Residue replacements in a nanobody modelled against a Thermofilum DUF2250 protein

The target was the DUF2250 domain-containing protein from Thermofilum: MEELEKILKRNDAESTLILDVLRALTVFGGSLWLSELGDAISRVRLGETGYVFDEKAVLKALKKLSSLGVVSLEEKVRASDKASGEKDFLIRLVSEEARRLLLGDPVINNYYSSIAKQGF

The starting nanobody, numbered sequentially along its chain, was: QVQLQESGGGLVQAGGSLRLSCAASGNDDHIALMGWYRQAPGKERELVASIDDEDGGFYADSVKGRFTISRDNAKNTVYLQMNSLKPEDTAVYYCAAFVLLRSSGGSRPGILEPYWGQGTQVTVSS

Structure prediction before any mutation:
Amino acid sequence: MEELEKILKRNDAESTLILDVLRALTVFGGSLWLSELGDAISRVRLGETGYVFDEKAVLKALKKLSSLGVVSLEEKVRASDKASGEKDFLIRLVSEEARRLLLGDPVINNYYSSIAKQGF
Amino acid sequence: QVQLQESGGGLVQAGGSLRLSCAASGNDDHIALMGWYRQAPGKERELVASIDDEDGGFYADSVKGRFTISRDNAKNTVYLQMNSLKPEDTAVYYCAAFVLLRSSGGSRPGILEPYWGQGTQVTVSS
């Protein structure tokens, strides 16, 4: 937990990606497939990430979050257009303390406010 | 389909208190966030307070320490306790619920859909 807080204070590309991963997980019900993550981050950031989604960088961030006990990663088969399904990674937010760090996050709040304005 | 009903608005003197209620009905879907927004005449609707599905609360800076958002045990009614009211709190207050509609398949996350109440007027006189 203390280690995650130190990472998030750095304000560099890796820490921004880690925070965006946590934001997407928070907004989208605590779990996402790896294949969903890029779209989820883009939607939460309203298309304004300031970086290109790079799967290798994302996997590195997820492995770091997993090593800190913040997320779990499980290789599973999900439904797809293939009869046998498709291998993917299921990402789950498992740290209550990390969840609490995202309370009041301005990016998440801005996303909800943007959705709110579409209704008017 | 979520239906939201606000109550508890009214006229109050500065320094007074009001408690707003928002009852959600008509839906088994996952409500990811409920909140209160307000709109003063000539201004855009703004977030006042929100509460997530784990009862975590968020507050706009202008209301911190004065307003408290909470939810009942059944998770279908949200309250906004408004203390130390100021004339600048005068607005129509809207309850919002953001429902997460999950998709099947792996490459598309769910969709958040907003639902709104009809609004309740809060007027704070000096």

All structures and binding outcomes were computed predictions, and none was measured.

The first candidate carried A32P in CDR1 of the starting nanobody, which had no reliable pose from which to read contacts. It was inferior by the score and was dropped. The proline variant could not be placed reliably either, leaving the result unexplained.

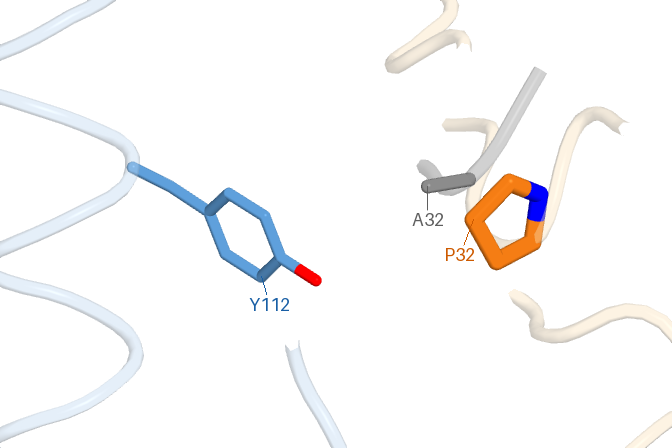
A32P is shown near target Y112, with the old side chain gray, the new one orange and the target blue. Only one of the repeated predictions is pictured each time, with dashes for its possible hydrogen bonds; the text counts only contacts that most of the models share.

G110K replaced a CDR3 glycine whose contacts were likewise unknown. It was expected to enhance affinity and became the baseline. K110 lay against target F28 and hydrogen-bonded to the backbones of target F28 and S31 and to the S31 side chain, while its own backbone bonded to target R43. Lysine probably anchored the loop by combining a long nonpolar stem with a hydrogen-bonding tip.

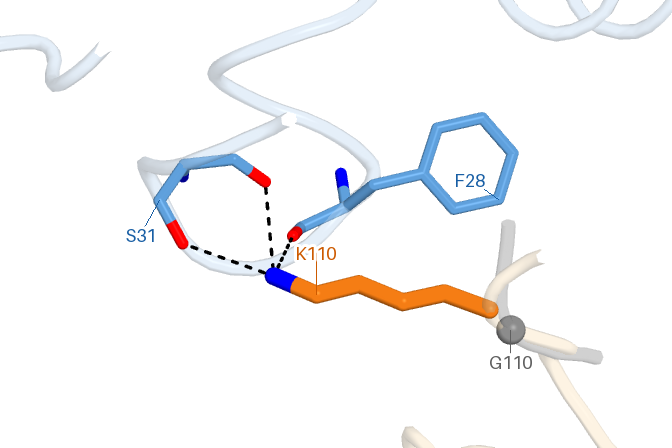
G110K is shown with target F28 and S31.

L100D+G105N+G106L altered a CDR3 leucine resting on target F28 and two glycines at the edge of target A79, with G105 also near target S80. The candidate was far inferior by the score. No dependable pose remained. Charge beside an aromatic ring or lost glycine flexibility could have been responsible.

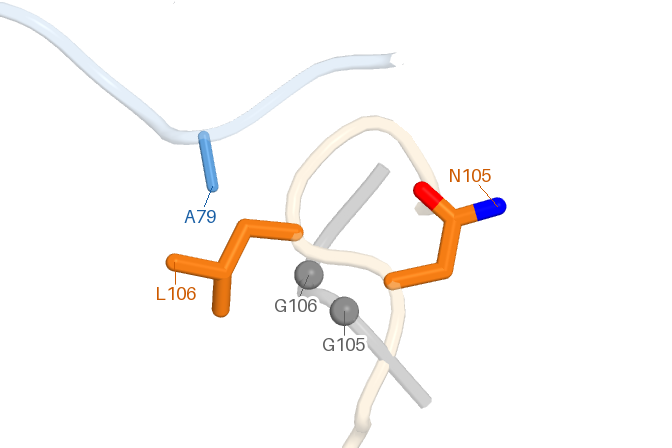
G105N and G106L are shown near target A79.

In CDR2, E54V replaced a glutamate that lay against target R99 and near the like-charged target E96. Predicted affinity was essentially unchanged, and the baseline stood. Valine kept the contact with target R99, which gained a salt bridge to binder D53. Relieving the repulsion apparently brought little net benefit in this pose.

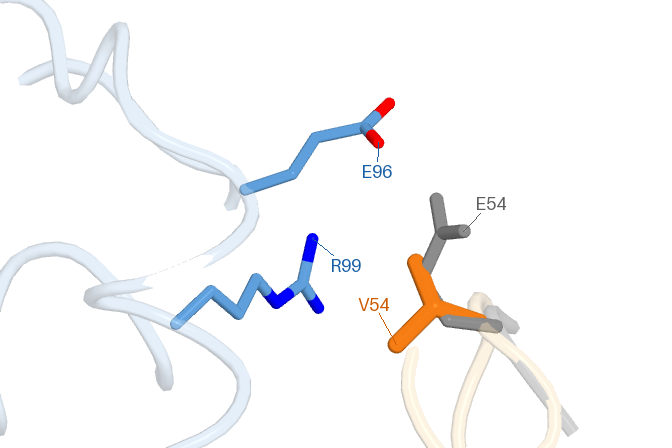
E54V is shown with target E96 and R99.

F58N exchanged a CDR2 ring that contacted target G104 and N109. The candidate scored about level with the baseline and was not kept. Asparagine still met target G104 and hydrogen-bonded to target N109, suggesting that a polar contact could substitute for the ring.

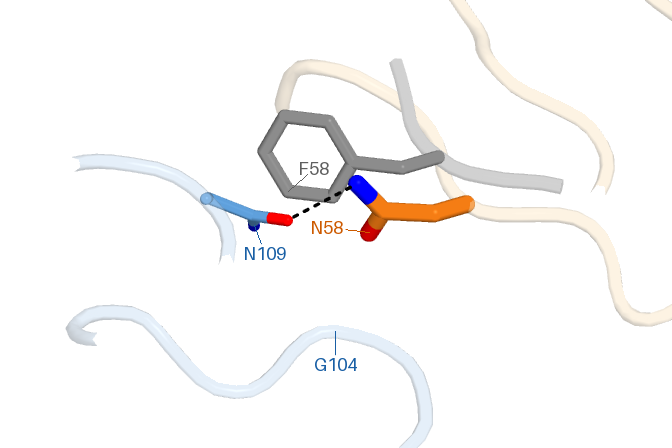
F58N is shown with target G104 and N109.

R102K+S107Q+P109R changed three CDR3 residues. R102 had no consistent contact, S107 grazed target A79 and S80, and P109 grazed target E36, D39 and R43. No appreciable change in affinity was expected, and the baseline was retained. R109 formed a salt bridge with target D39 but lay against the positive target R43, so attraction and repulsion may have cancelled. K102 and Q107 found no regular partners.

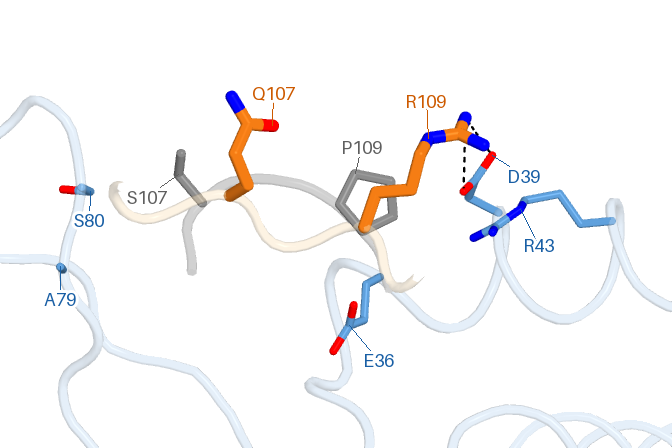
P109R and S107Q are shown with target E36, D39, R43, A79 and S80.

G105F replaced the glycine that skimmed target A79 and S80. It was expected to reduce affinity. Phenylalanine made only the same marginal contacts, so it probably restricted the loop without burying its ring.

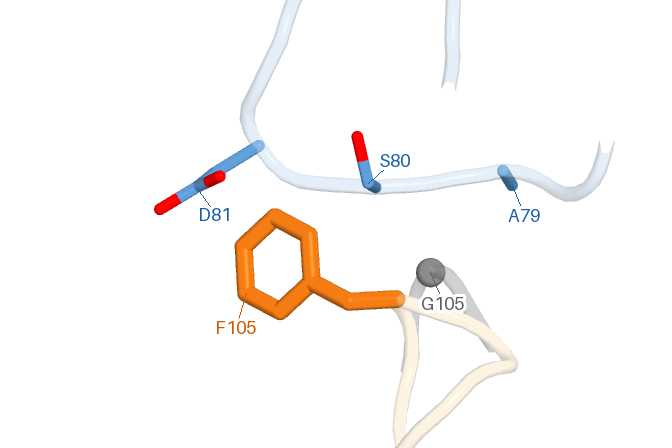
G105F is shown with target A79, S80 and D81.

L100V shortened the side chain resting on target F28. Far superior by the score, this candidate became the baseline. Valine kept that contact, binder H30 reached target G29, and binder D53 formed a salt bridge with target R99. Binder L112 traded target I115 for Y111. The compact hydrophobic residue may have let the surrounding loops seat better.

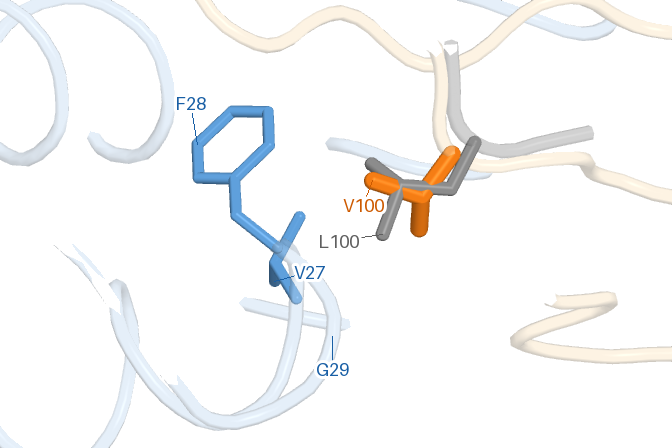
L100V is shown with target V27, F28 and G29.

E54V+F58D+E113I replaced the glutamate near target E96, the ring on target G104 and N109, and a CDR3 glutamate with no stable contact. The combination was expected to enhance affinity and was carried forward. The pose shifted, placing V54 against target L102, I108 and Y112, with a hydrogen bond between its backbone and that of target G104. D58 hydrogen-bonded to target S113, while I113 remained unengaged. Binder A32 and D52 gained contact with target Y112, and the salt bridge from binder D53 to target R99 was lost. Valine plausibly suited its new hydrophobic surroundings, but E54V alone had been neutral on an earlier baseline, so no single replacement could be credited.

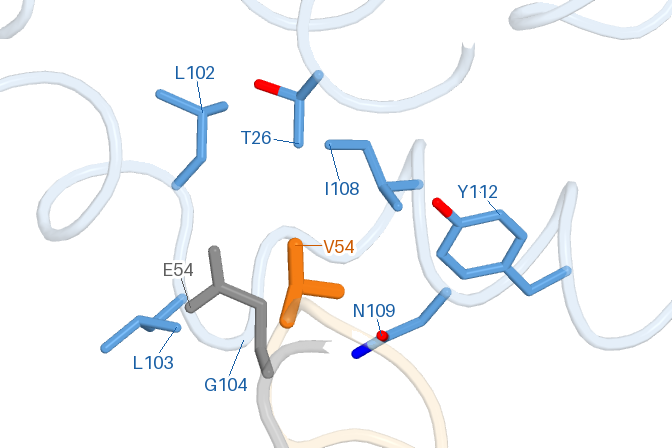
E54V is shown with target L102, G104, I108 and Y112, with the earlier binder laid onto this candidate's pose.

H30S+V54A+R102Y changed the histidine on target G29, the valine on target L102, I108 and Y112, and an arginine that by then formed a salt bridge with target E36. A large reduction in affinity was predicted. The nanobody could no longer be placed with confidence. Reduced packing and the missing charge pair were both plausible causes and could not be separated.

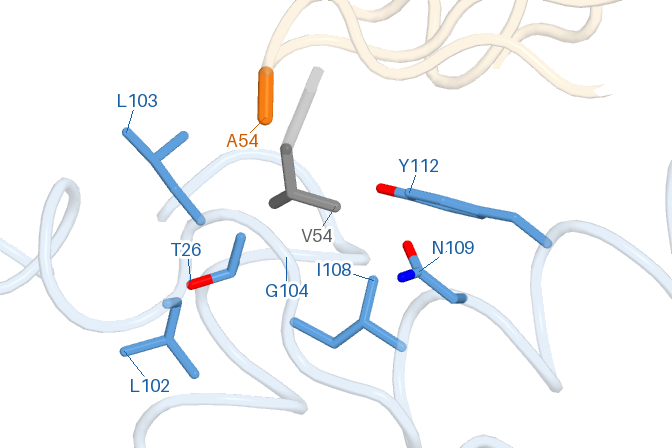
V54A is shown with target L102, I108 and Y112, with the variant laid onto the earlier design's pose.

H30L replaced only the CDR1 histidine on target G29. By the score, it was far inferior. Leucine made no lasting contact, and binder D53 lost its hydrogen bond and packing with target Y112, despite some gains elsewhere. Histidine may therefore have helped position CDR2 as well as touching the target itself.

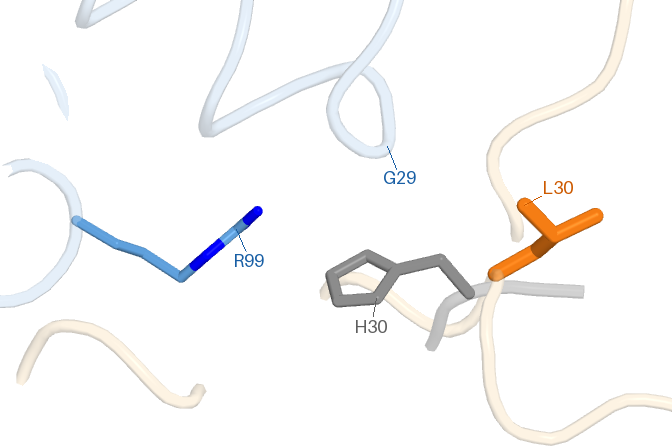
H30L is shown with target G29 and R99.

F98T removed the CDR3 ring that lay on target I115. This was expected to reduce affinity greatly. Threonine scarcely reached that isoleucine, and binder L112 also lost contact with it. A small polar residue seemed unable to cover this nonpolar part of the target helix.

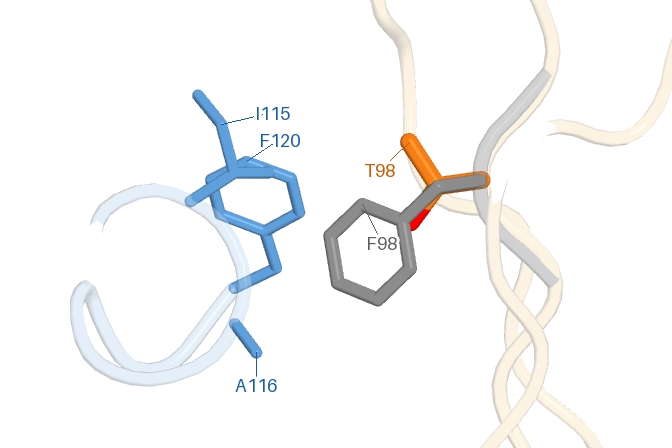
F98T is shown with target I115, A116 and F120.

D53F replaced the CDR2 aspartate that both hydrogen-bonded to and pressed against target Y112. The result was far inferior by the score. Phenylalanine made neither interaction and only brushed target L103, suggesting that a short hydrogen-bond acceptor served the tyrosine better than a bulky ring.

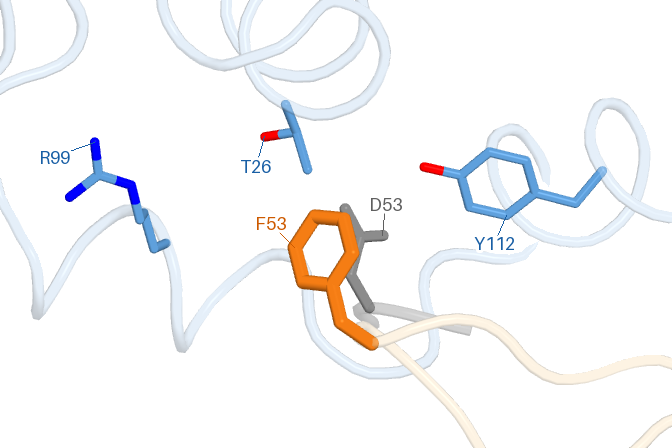
D53F is shown with target T26, R99 and Y112.

M34T changed a CDR1 methionine with no persistent target contact. Expected affinity stayed about the same, and methionine was retained. Threonine also made no regular contact, consistent with a position outside the interface.

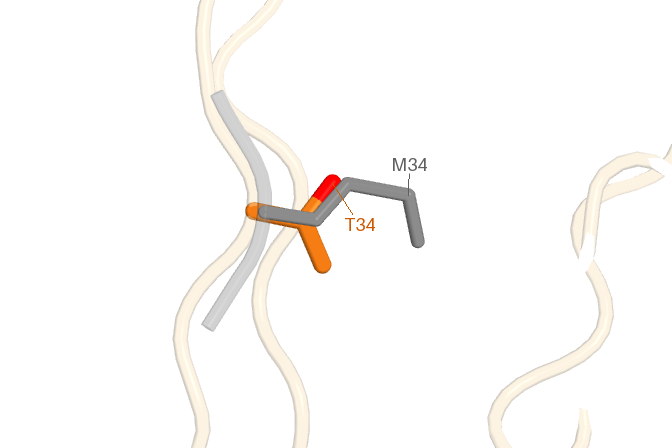
M34T is shown with no target residue close enough to be drawn.

In D55Y+K110L+L112Y, the original D55 grazed target L103, K110 hydrogen-bonded to target F28, S31 and R43, and L112 contacted target F28, Y112 and I115. The candidate was expected to reduce affinity sharply. Y55 met target G104 and N109, and L110 met target F28 and A40. Binder Y112 lay against target Y111, Y112 and I115 and bonded to the backbone of target V27. These contacts apparently could not offset losing the lysine's hydrogen bonds and the hold of binder D53 on target Y112, although no replacement was tested alone.

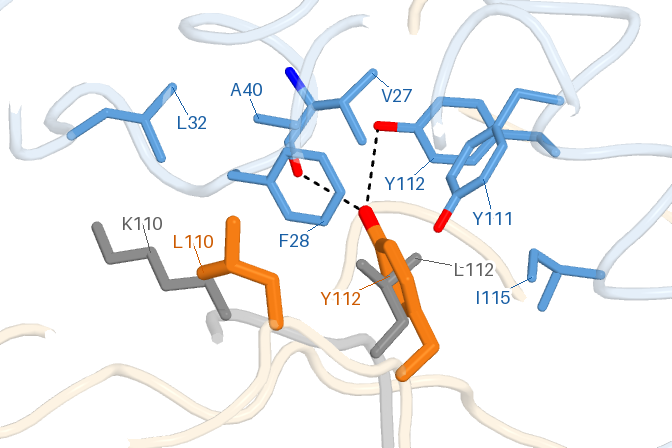
K110L and L112Y are shown with target V27, F28, A40, Y111, Y112 and I115.

I111S replaced a CDR3 isoleucine in only light contact with target F28 and R43. It was inferior by the score. Serine touched them just as lightly, but binder R102 lost its salt bridge to target E36, and binder K110 its bond to the backbone of target F28. Isoleucine may have supported the loop shape that presented those side chains.

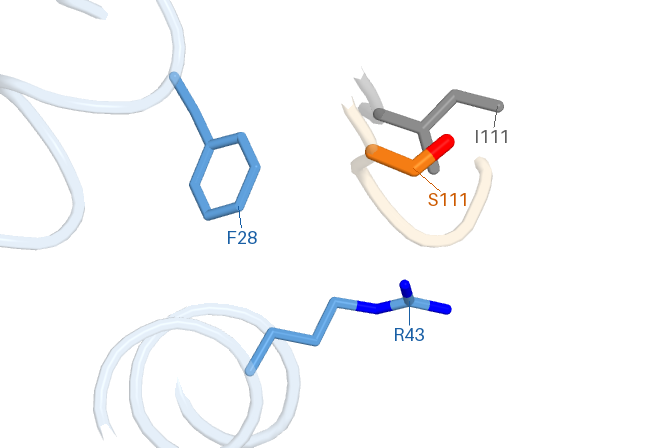
I111S is shown with target F28 and R43.

D52G removed a CDR2 side chain that rested on target Y112. Reduced affinity was predicted. Glycine hardly reached the tyrosine, and binder V54 lost contact with it too. The salt bridge to target E36 and the bond to the backbone of target F28 also disappeared, suggesting that the missing side chain or added flexibility affected seating beyond CDR2.

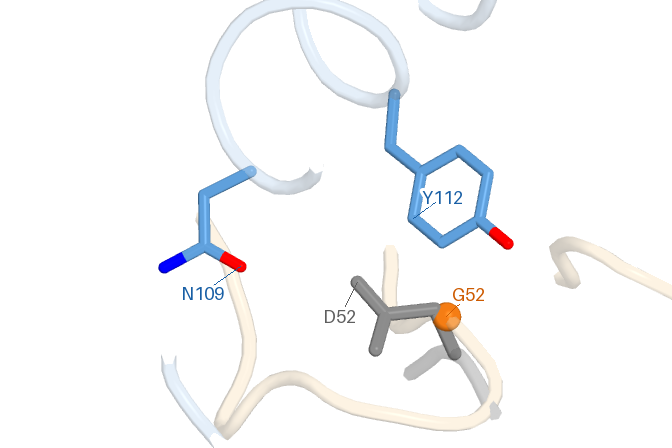
D52G is shown with target N109 and Y112.

F98V put a small hydrophobic residue in place of the ring on target I115. This candidate was far inferior by the score. Valine contacted target F120 instead, and binder D53 no longer packed against target Y112. Together with F98T, this suggested that the position needed phenylalanine's reach or flat shape, and that hydrophobicity alone was insufficient.

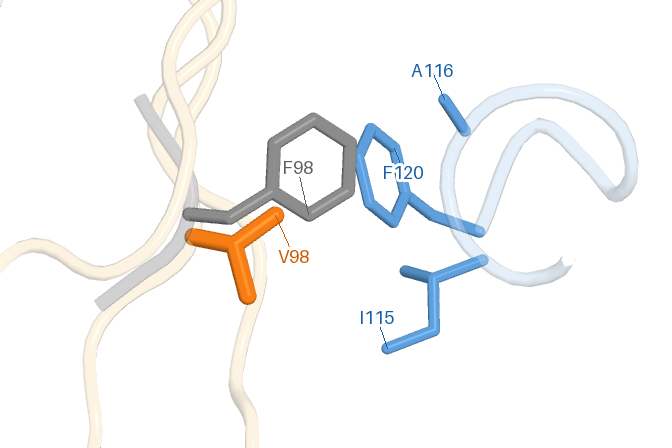
F98V is shown with target I115, A116 and F120.

The best design overall carried E54V+F58D+L100V+G110K+E113I. It was far superior to the starting nanobody by the score and had a confidently predicted interface. Its sequence was: QVQLQESGGGLVQAGGSLRLSCAASGNDDHIALMGWYRQAPGKERELVASIDDVDGGDYADSVKGRFTISRDNAKNTVYLQMNSLKPEDTAVYYCAAFVVLRSSGGSRPKILIPYWGQGTQVTVSS

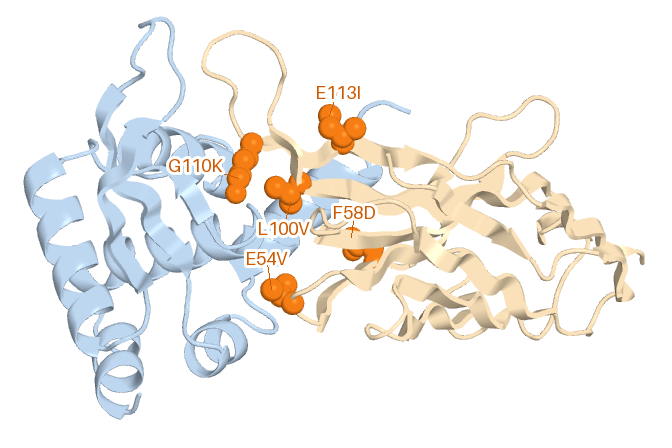
The final complex is shown with the target pale blue, the binder pale orange and side chains that differ from the start as orange spheres.

Overall, the predictions favored a binder that engaged both the region around target F28 and S31 and the helix bearing target Y112 and I115. In CDR3, they favored a compact hydrophobic V100 on target F28, a long hydrogen-bond donor, K110, at target F28 and S31, and a large aromatic F98 on target I115. In CDR1 and CDR2, they favored H30 on target G29 and the short polar D52 and D53 against target Y112. Support was less direct for the nonpolar V54 on target L102 and I108, D58 bonded to target S113, R102 paired with target E36, and L112 spanning target F28 and the helix, because these roles rested on combined replacements.

The predictions disfavored small side chains at binder position 98, leucine at 30, phenylalanine at 53 or 105, glycine at 52 and serine at 111. Combinations that put a charge at binder position 100 or removed the lysine at 110 also fared poorly. Added hydrophobic bulk generally did not compensate for lost hydrogen bonds, and even a residue with little target contact could matter, probably by holding its neighbors in place.